The target is an HMA domain-containing protein.

Target sequence: MTTVDALYRYSVPPTEAAVLALNNLREVYGVRRLTIDVAAKTVRVEYDATRFGEPVVRQLLRRAGLQIAEPETLVLPAPPPSPPAQPVSAPAKA

Starting nanobody, numbered sequentially along the chain: QVQLVESGGGLVQPGRSLRLSCAASGYDGQILIAAWYRQAPGKQRELVASISLLGRTKYADSVKGRFTISRDNGKNTVYLQMNSLKPEDTAVYYCNVDRTNYWGQGTQVTVSS

This is the structural model for those sequences.
Amino acid sequence: MTTVDALYRYSVPPTEAAVLALNNLREVYGVRRLTIDVAAKTVRVEYDATRFGEPVVRQLLRRAGLQIAEPETLVLPAPPPSPPAQPVSAPAKA
Amino acid sequence: QVQLVESGGGLVQPGRSLRLSCAASGYDGQILIAAWYRQAPGKQRELVASISLLGRTKYADSVKGRFTISRDNGKNTVYLQMNSLKPEDTAVYYCNVDRTNYWGQGTQVTVSS
Repeated sequence: MTTVDALYRYSVPPTEAAVLALNNLREVYGVRRLTIDVAAKTVRVEYDATRFGEPVVRQLLRRAGLQIAEPETLVLPAPPPSPPAQPVSAPAKA
Repeated sequence: QVQLVESGGGLVQPGRSLRLSCAASGYDGQILIAAWYRQAPGKQRELVASISLLGRTKYADSVKGRFTISRDNGKNTVYLQMNSLKPEDTAVYYCNVDRTNYWGQGTQVTVSS
């Protein structure tokens, strides 16, 4: 079990450039899913912890233009009832 | 599998309206940016309109004031309302999500007097 699900809070609304940069982070090897909740001002990243650790994730988010608050002690609930949660994610059509 | 399905095109007279829809079935990511492109025969595909997760829109100069891009919150559906259509709007219209290389068949819009 190498997938880590991390939640980060940001303090400043992202710019258009940040939205595009966050989209590009989905192409980074080891990043499995990235979701933004604009109302809650959070970004959730699912990543392969065998590829990199949490400090790399924070760096990637800051380079994309997010002002990430220091990590909270929030325990992300396991994604509870999404058990067929993406056995395979094909990047290309078909 | 990701499938982009454009619909709503047709043959209309100048000055009429059409509403295009794009469904991104099988796309399990959050759409951060959506766009409509068009391609007329012999021309390069060009951006018509885009909308971001933040709600900000961008339009080609040739369609400003006539076309409106929108998206359905909670669905992977993108719309293009096309008013006051002109013959130069004739093209195959394609949607795109998150600047991926996923493309559908497009939907033909023909504006002919």

All structures and binding outcomes here come from computation, not from measurement.

## Variant 1: D28→Y

Problem: A quick check on D28→Y in the binder's CDR1: predicted gain, loss, or wash?

Solution: A large loss. D28 forms a salt bridge with target R33, and with tyrosine the model finds no reliable binding arrangement. Removing the negative charge is a plausible cause, so the starting design remains the parent sequence.

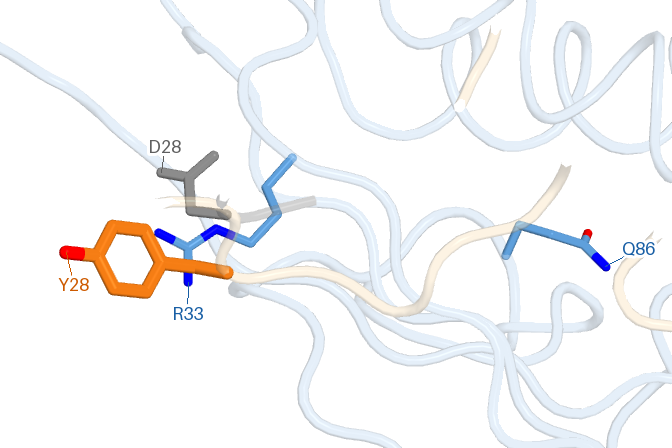
D28→Y near target R33 and Q86, with the old side chain gray, the new one orange and target residues blue. The close-ups each come from a single predicted structure, whose polar contacts are dashed; the text follows the consensus of the predictions, so the two can differ.

## Variant 2: L54→M

Problem: If L54→M were made in CDR2, would predicted binding suffer?

Solution: Yes, badly. L54 rests against a nonpolar patch of target P14, V19 and V38, while the variant cannot be placed with confidence. Methionine is also hydrophobic, so leucine's compact, branched shape may be what matters.

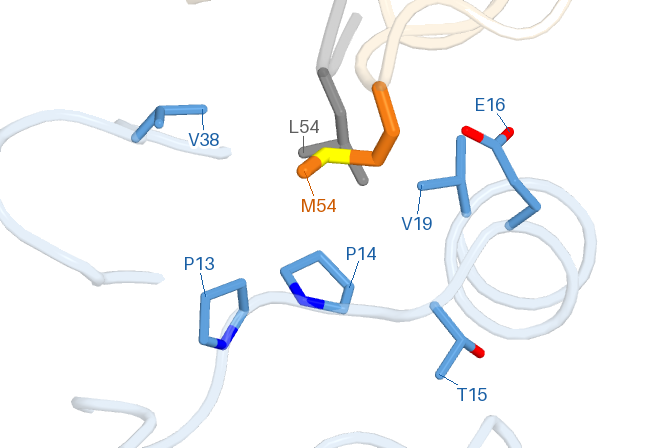
L54→M with target P14, E16, V19 and V38.

## Variant 3: N101→W

Problem: Is modelled binding impaired by N101→W in CDR3?

Solution: Yes, severely. N101 has no consistent contact with the target, yet tryptophan leaves the complex uncertain. The contacts do not explain this result.

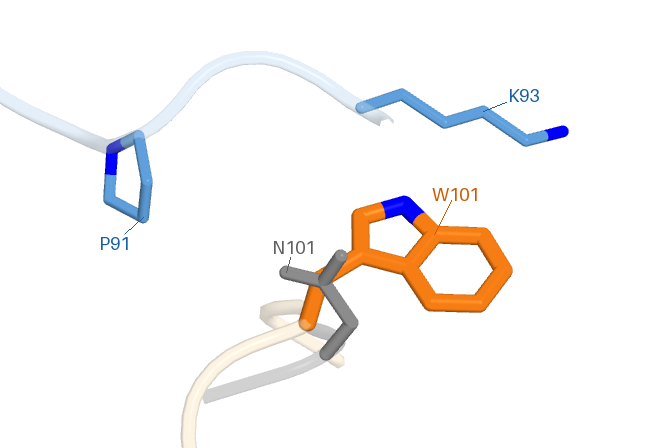
N101→W with target P91 and K93.

## Variant 4: Y102→G

Problem: Predict the consequence of Y102→G in CDR3 for target engagement.

Solution: Probably much weaker engagement. Y102 also lacks a lasting target contact, and the variant has no dependable docking position. Glycine might loosen the loop, but the contacts offer no explanation.

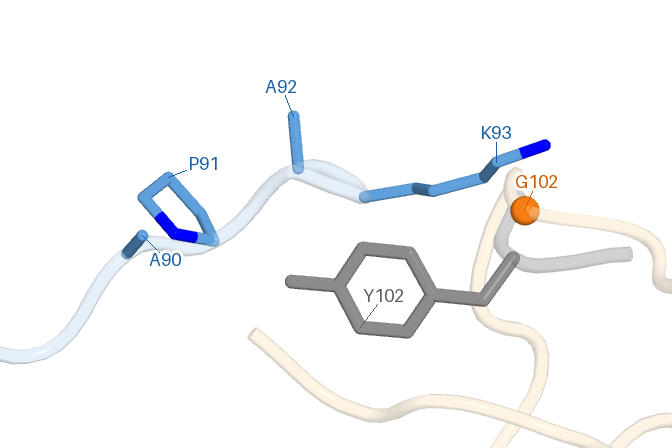
Y102→G laid onto the parent's pose, with target A90, P91, A92 and K93.

## Variant 5: L53→Y

Problem: Would L53→Y in CDR2 be worth keeping for binding purposes?

Solution: No, predicted binding declines steeply. L53 lies against target I36 and V38, and with tyrosine the model settles on no convincing complex. The larger ring may fit this surface poorly.

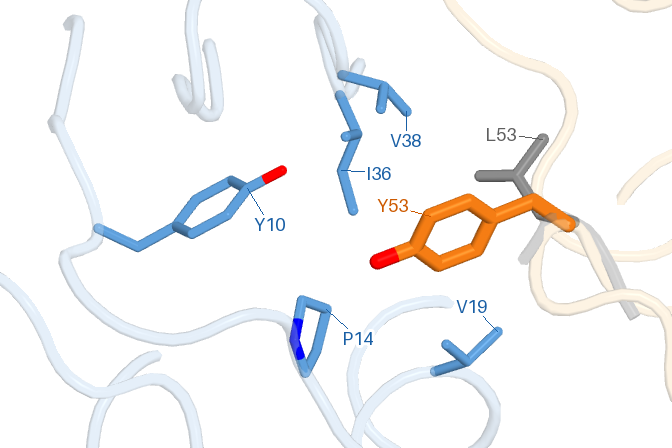
L53→Y with target V19, I36 and V38.

## Variant 6: Q30→W

Problem: Would Q30→W in CDR1 tighten or loosen the modelled grip on the target?

Solution: Loosen it greatly. Q30 touches target T35 and I36, hydrogen-bonds to the I36 backbone, and uses its own backbone to bond with target R26. The variant's placement is unreliable, perhaps because bulky tryptophan cannot reproduce the bonding of glutamine's slender amide.

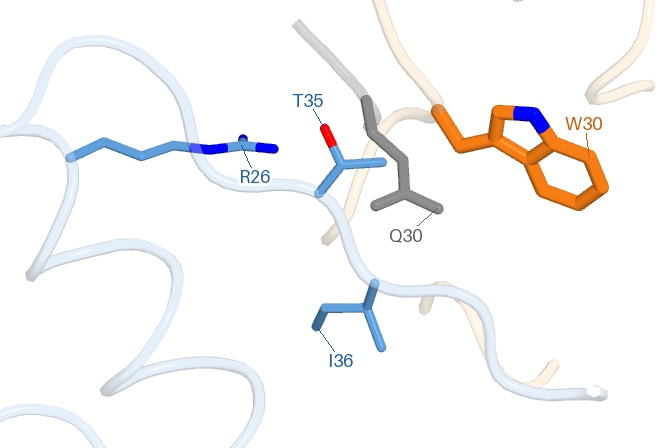
Q30→W laid onto the parent's pose, with target R26, T35 and I36.

## Variant 7: D98→S

Problem: Is D98→S in CDR3 a predicted gain, loss, or wash?

Solution: A wash. D98 leans on target N23, bonds to it through the binder backbone, and forms a salt bridge with target R26. Serine keeps the backbone bond and adds another hydrogen bond to N23. The salt bridge disappears, but binder Y27 now hydrogen-bonds to R26, and these gains may offset the loss. The parent sequence keeps D98.

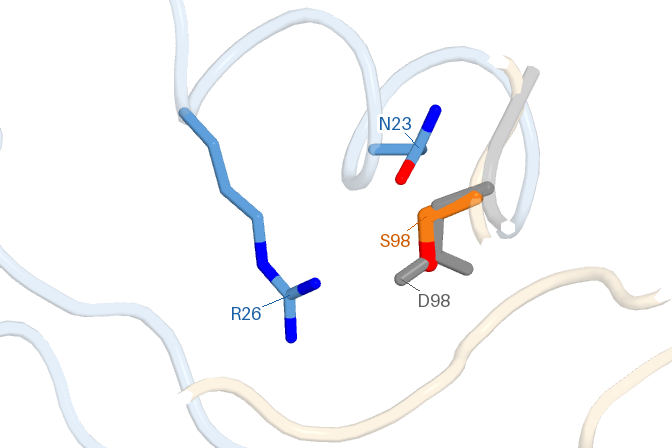
D98→S with target N23 and R26.

## Variant 8: N101→D

Problem: If N101→D were made in CDR3, would predicted binding suffer?

Solution: Yes, it would. Aspartate is nearly the same shape as asparagine, yet the variant yields no trustworthy complex. Since N101 holds no regular contact with the target, the cause is unclear.

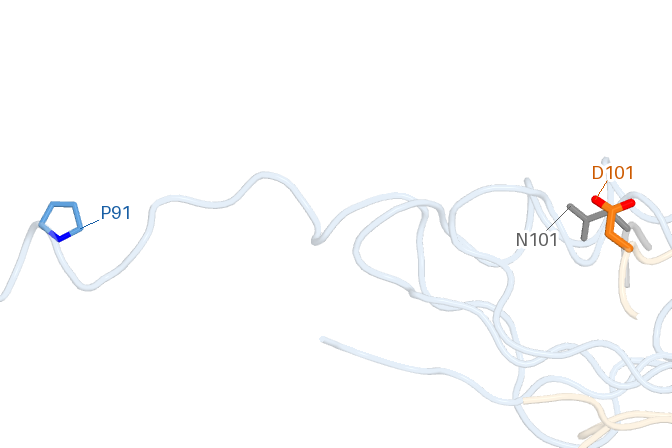
N101→D with target P91.

## Variant 9: L53→D

Problem: Is computed binding impaired by L53→D in CDR2?

Solution: Yes, heavily. A charge replaces the leucine beside nonpolar target I36 and V38, and the binder's position becomes uncertain. Taken with the tyrosine result, this suggests a preference for a medium-sized hydrophobic side chain.

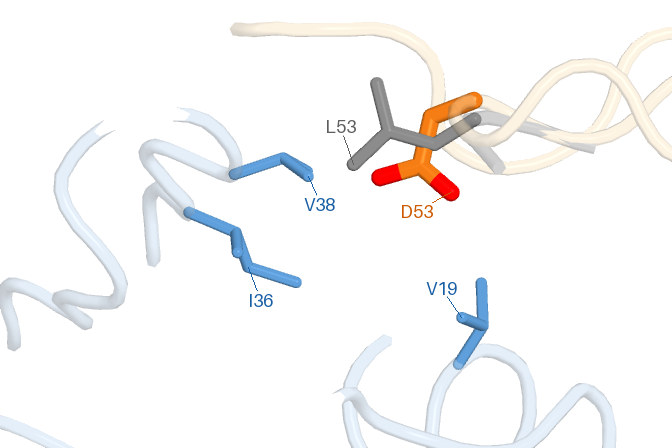
L53→D laid onto the parent's pose, with target V19, I36 and V38.

## Variant 10: L32→F

Problem: Predict the consequence of L32→F in CDR1 for target engagement.

Solution: Probably stronger engagement. L32 sits against target L22, N23, R26 and I36. Phenylalanine keeps these contacts and also reaches target V19 and L34, while binder L53 trades target V38 for V19. The ring likely fills the largely hydrophobic space between the target's helix and strand more completely. F32 enters the parent sequence.

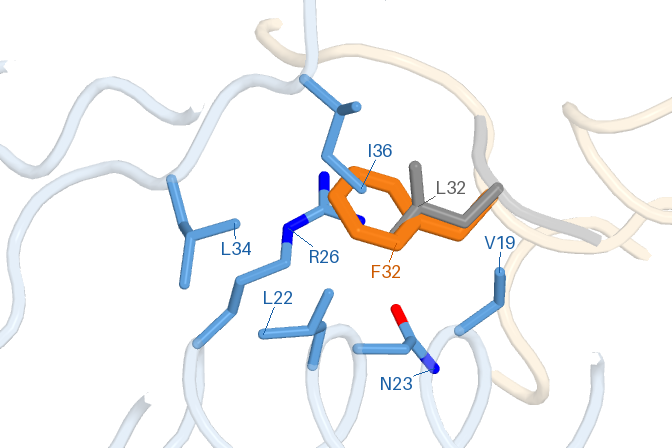
L32→F with target V19, L22, N23, R26, L34 and I36.

## Variant 11: G29→D

Problem: Would G29→D in CDR1 be worth keeping for binding purposes?

Solution: Yes, predicted binding improves. G29 only grazes target R26 and R33. Aspartate nestles against R26 and forms salt bridges with both arginines, while binder D28 gains a backbone hydrogen bond to R33. Placing a negative charge between two positive ones is the likely benefit. D29 joins F32 in the parent sequence.

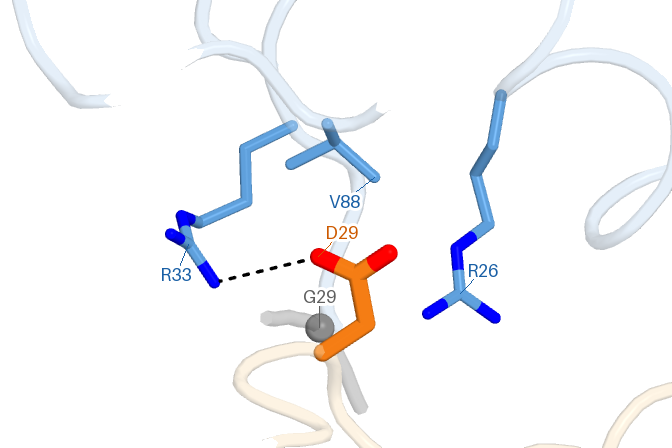
G29→D with target R26, R33 and V88, the old binder laid onto the new pose.

## Variant 12: F32→L

Problem: With D29 in place, would F32→L tighten or loosen the modelled grip?

Solution: Loosen it. Leucine retains target N23, R26 and I36 but gives up V19, L22 and L34. Binder D29 loses its salt bridge to R26 and binder L54 loses V19, although binder L53 regains target V38. The ring's broader reach still appears to matter, so F32 stays.

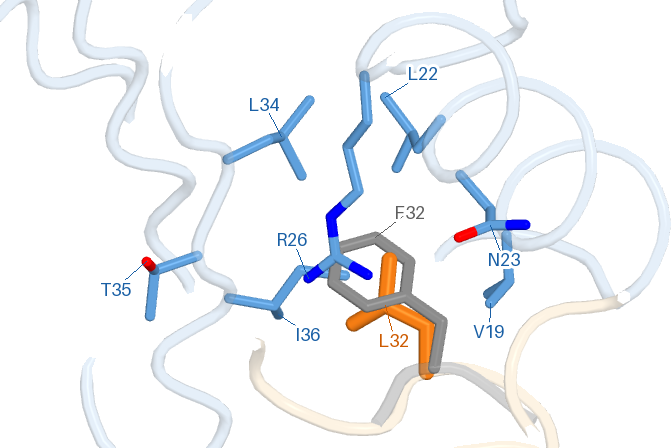
F32→L with target V19, L22, N23, R26, L34 and I36.

## Variant 13: D98→I

Problem: A quick check on D98→I in CDR3: predicted gain, loss, or wash?

Solution: A large loss. Isoleucine merely brushes target N23, forfeiting both the backbone hydrogen bond to it and the salt bridge with target R26. Binder R99 picks up contact and a hydrogen bond with target N24, apparently too little to compensate. A branched hydrophobic group seems ill suited to this polar spot.

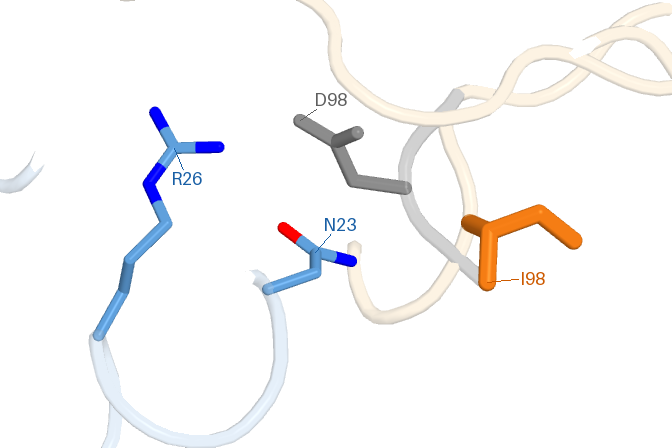
D98→I with target N23 and R26.

## Variant 14: D98→N

Problem: If D98→N were made in CDR3, would predicted binding suffer?

Solution: No, it would actually improve. Asparagine preserves the contact and backbone bond with target N23, and rests against target R26 without a salt bridge. The binder shifts: its Y27 gains a hydrogen bond to R26, its D28 and Q30 lose backbone bonds to target R33 and R26 respectively, and its L53 leaves target I36.

With binder D29 already pairing with R26, a neutral polar residue may suffice here, though the shift makes the gain hard to assign to any one contact. N98 is carried into the parent sequence.

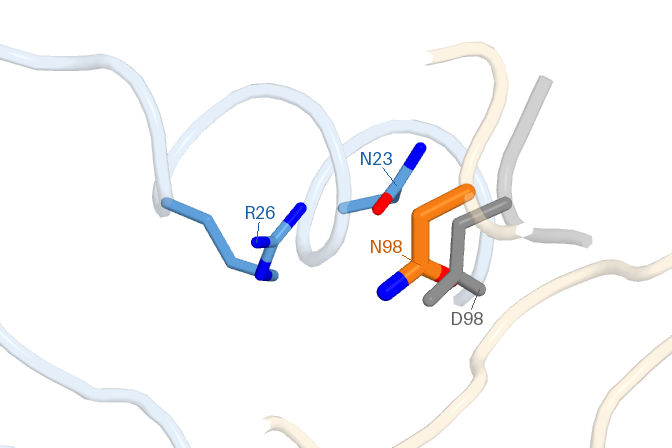
D98→N with target N23 and R26.

## Variant 15: F32→Q

Problem: Is modelled binding impaired by F32→Q in CDR1?

Solution: Yes, sharply. Glutamine hydrogen-bonds to target R26 and the target L34 backbone, but of the ring's close packing only target I36 remains. Binder Y27 and N98 lose their contacts with R26. Binder D29 gains contact with target R33 and a bond to the L34 backbone, and binder Q30 recovers its backbone bond to R26. These additions evidently cannot replace the hydrophobic filling.

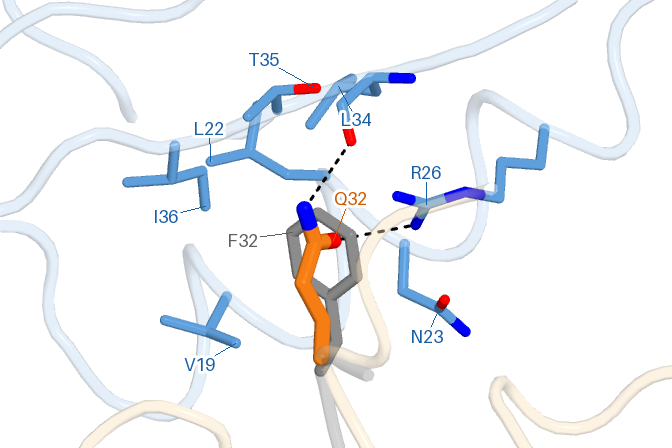
F32→Q with target V19, L22, N23, R26, L34 and I36.

## Variant 16: N98→A

Problem: Predict the consequence of N98→A in CDR3 for target engagement.

Solution: Probably far weaker engagement. Alanine keeps the backbone bond to target N23 but no longer nestles against N23 or target R26. The decline comes even though binder Q30 regains its backbone bond to R26 and binder L53 meets target V19 and I36. Since similarly small serine was tolerated in an earlier parent sequence, polarity seems important here.

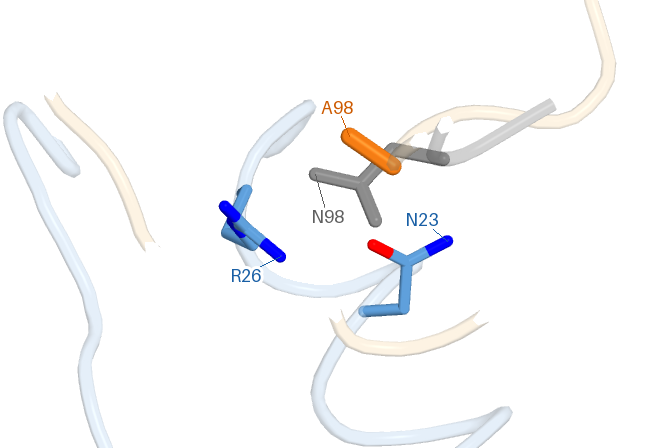
N98→A with target N23 and R26.

## Variant 17: L54→Y

Problem: Would L54→Y in CDR2 be worth keeping for binding purposes?

Solution: No, predicted binding declines. L54 now contacts target P14, E16 and V19. Tyrosine keeps P14 and V19, exchanges E16 for V38, and hydrogen-bonds to target Y10. Binder D28 recovers its backbone bond to target R33, and binder L53 touches target I36 and V38. These mostly added contacts do not account for the decline, though as with methionine, shape may matter. L54 stays.

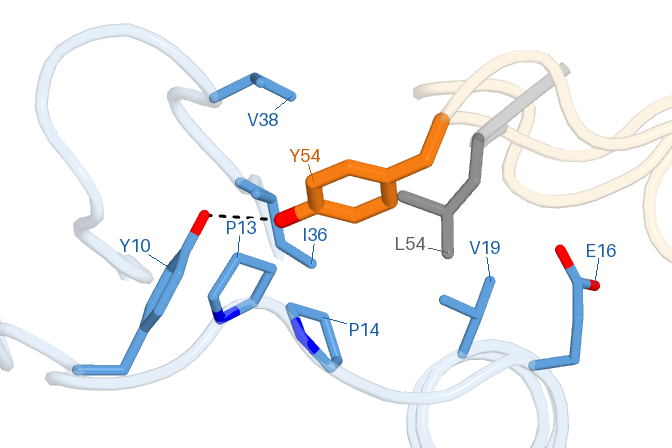
L54→Y with target Y10, P14, E16, V19 and V38.

## The resulting design

The best design carries G29→D + L32→F + D98→N. It is predicted to bind far better than the starting nanobody, with a confidently modelled interface.

Its sequence: QVQLVESGGGLVQPGRSLRLSCAASGYDDQIFIAAWYRQAPGKQRELVASISLLGRTKYADSVKGRFTISRDNGKNTVYLQMNSLKPEDTAVYYCNVNRTNYWGQGTQVTVSS

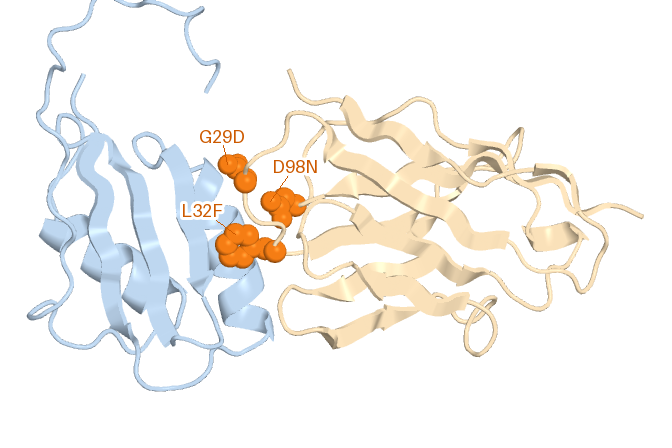
The whole final complex, with the target pale blue, the binder pale orange and side chains that differ from the start as orange spheres.

## What this target wants

The predictions favor a hydrophobic center with polar edges. At the center, binder F32 spans target V19, L22, N23, R26, L34 and I36, where leucine does less well and glutamine much less. Beside it, acidic binder residues suit the target's arginines: D28 pairs with R33, and D29 with both R26 and R33. Binder Q30 offers an amide to the target I36 backbone, and binder Y27 hydrogen-bonds to R26.

Facing target N23 and R26, binder position 98 favors a small polar side chain, with asparagine the best tried. In CDR2, leucine is preferred at 54, against target P14, E16 and V19, and it beat both alternatives at 53 in the starting design. Binder I33 and R99 against target L20, and binder S52 and R56 at target E16, complete the interface but were never varied.

The predictions argue against aromatic rings at binder positions 28, 30, 53 and 54, a negative charge at 53, methionine at 54, and nonpolar side chains at 98. They also favor leaving binder N101 and Y102 alone, even though neither makes a persistent contact with the target.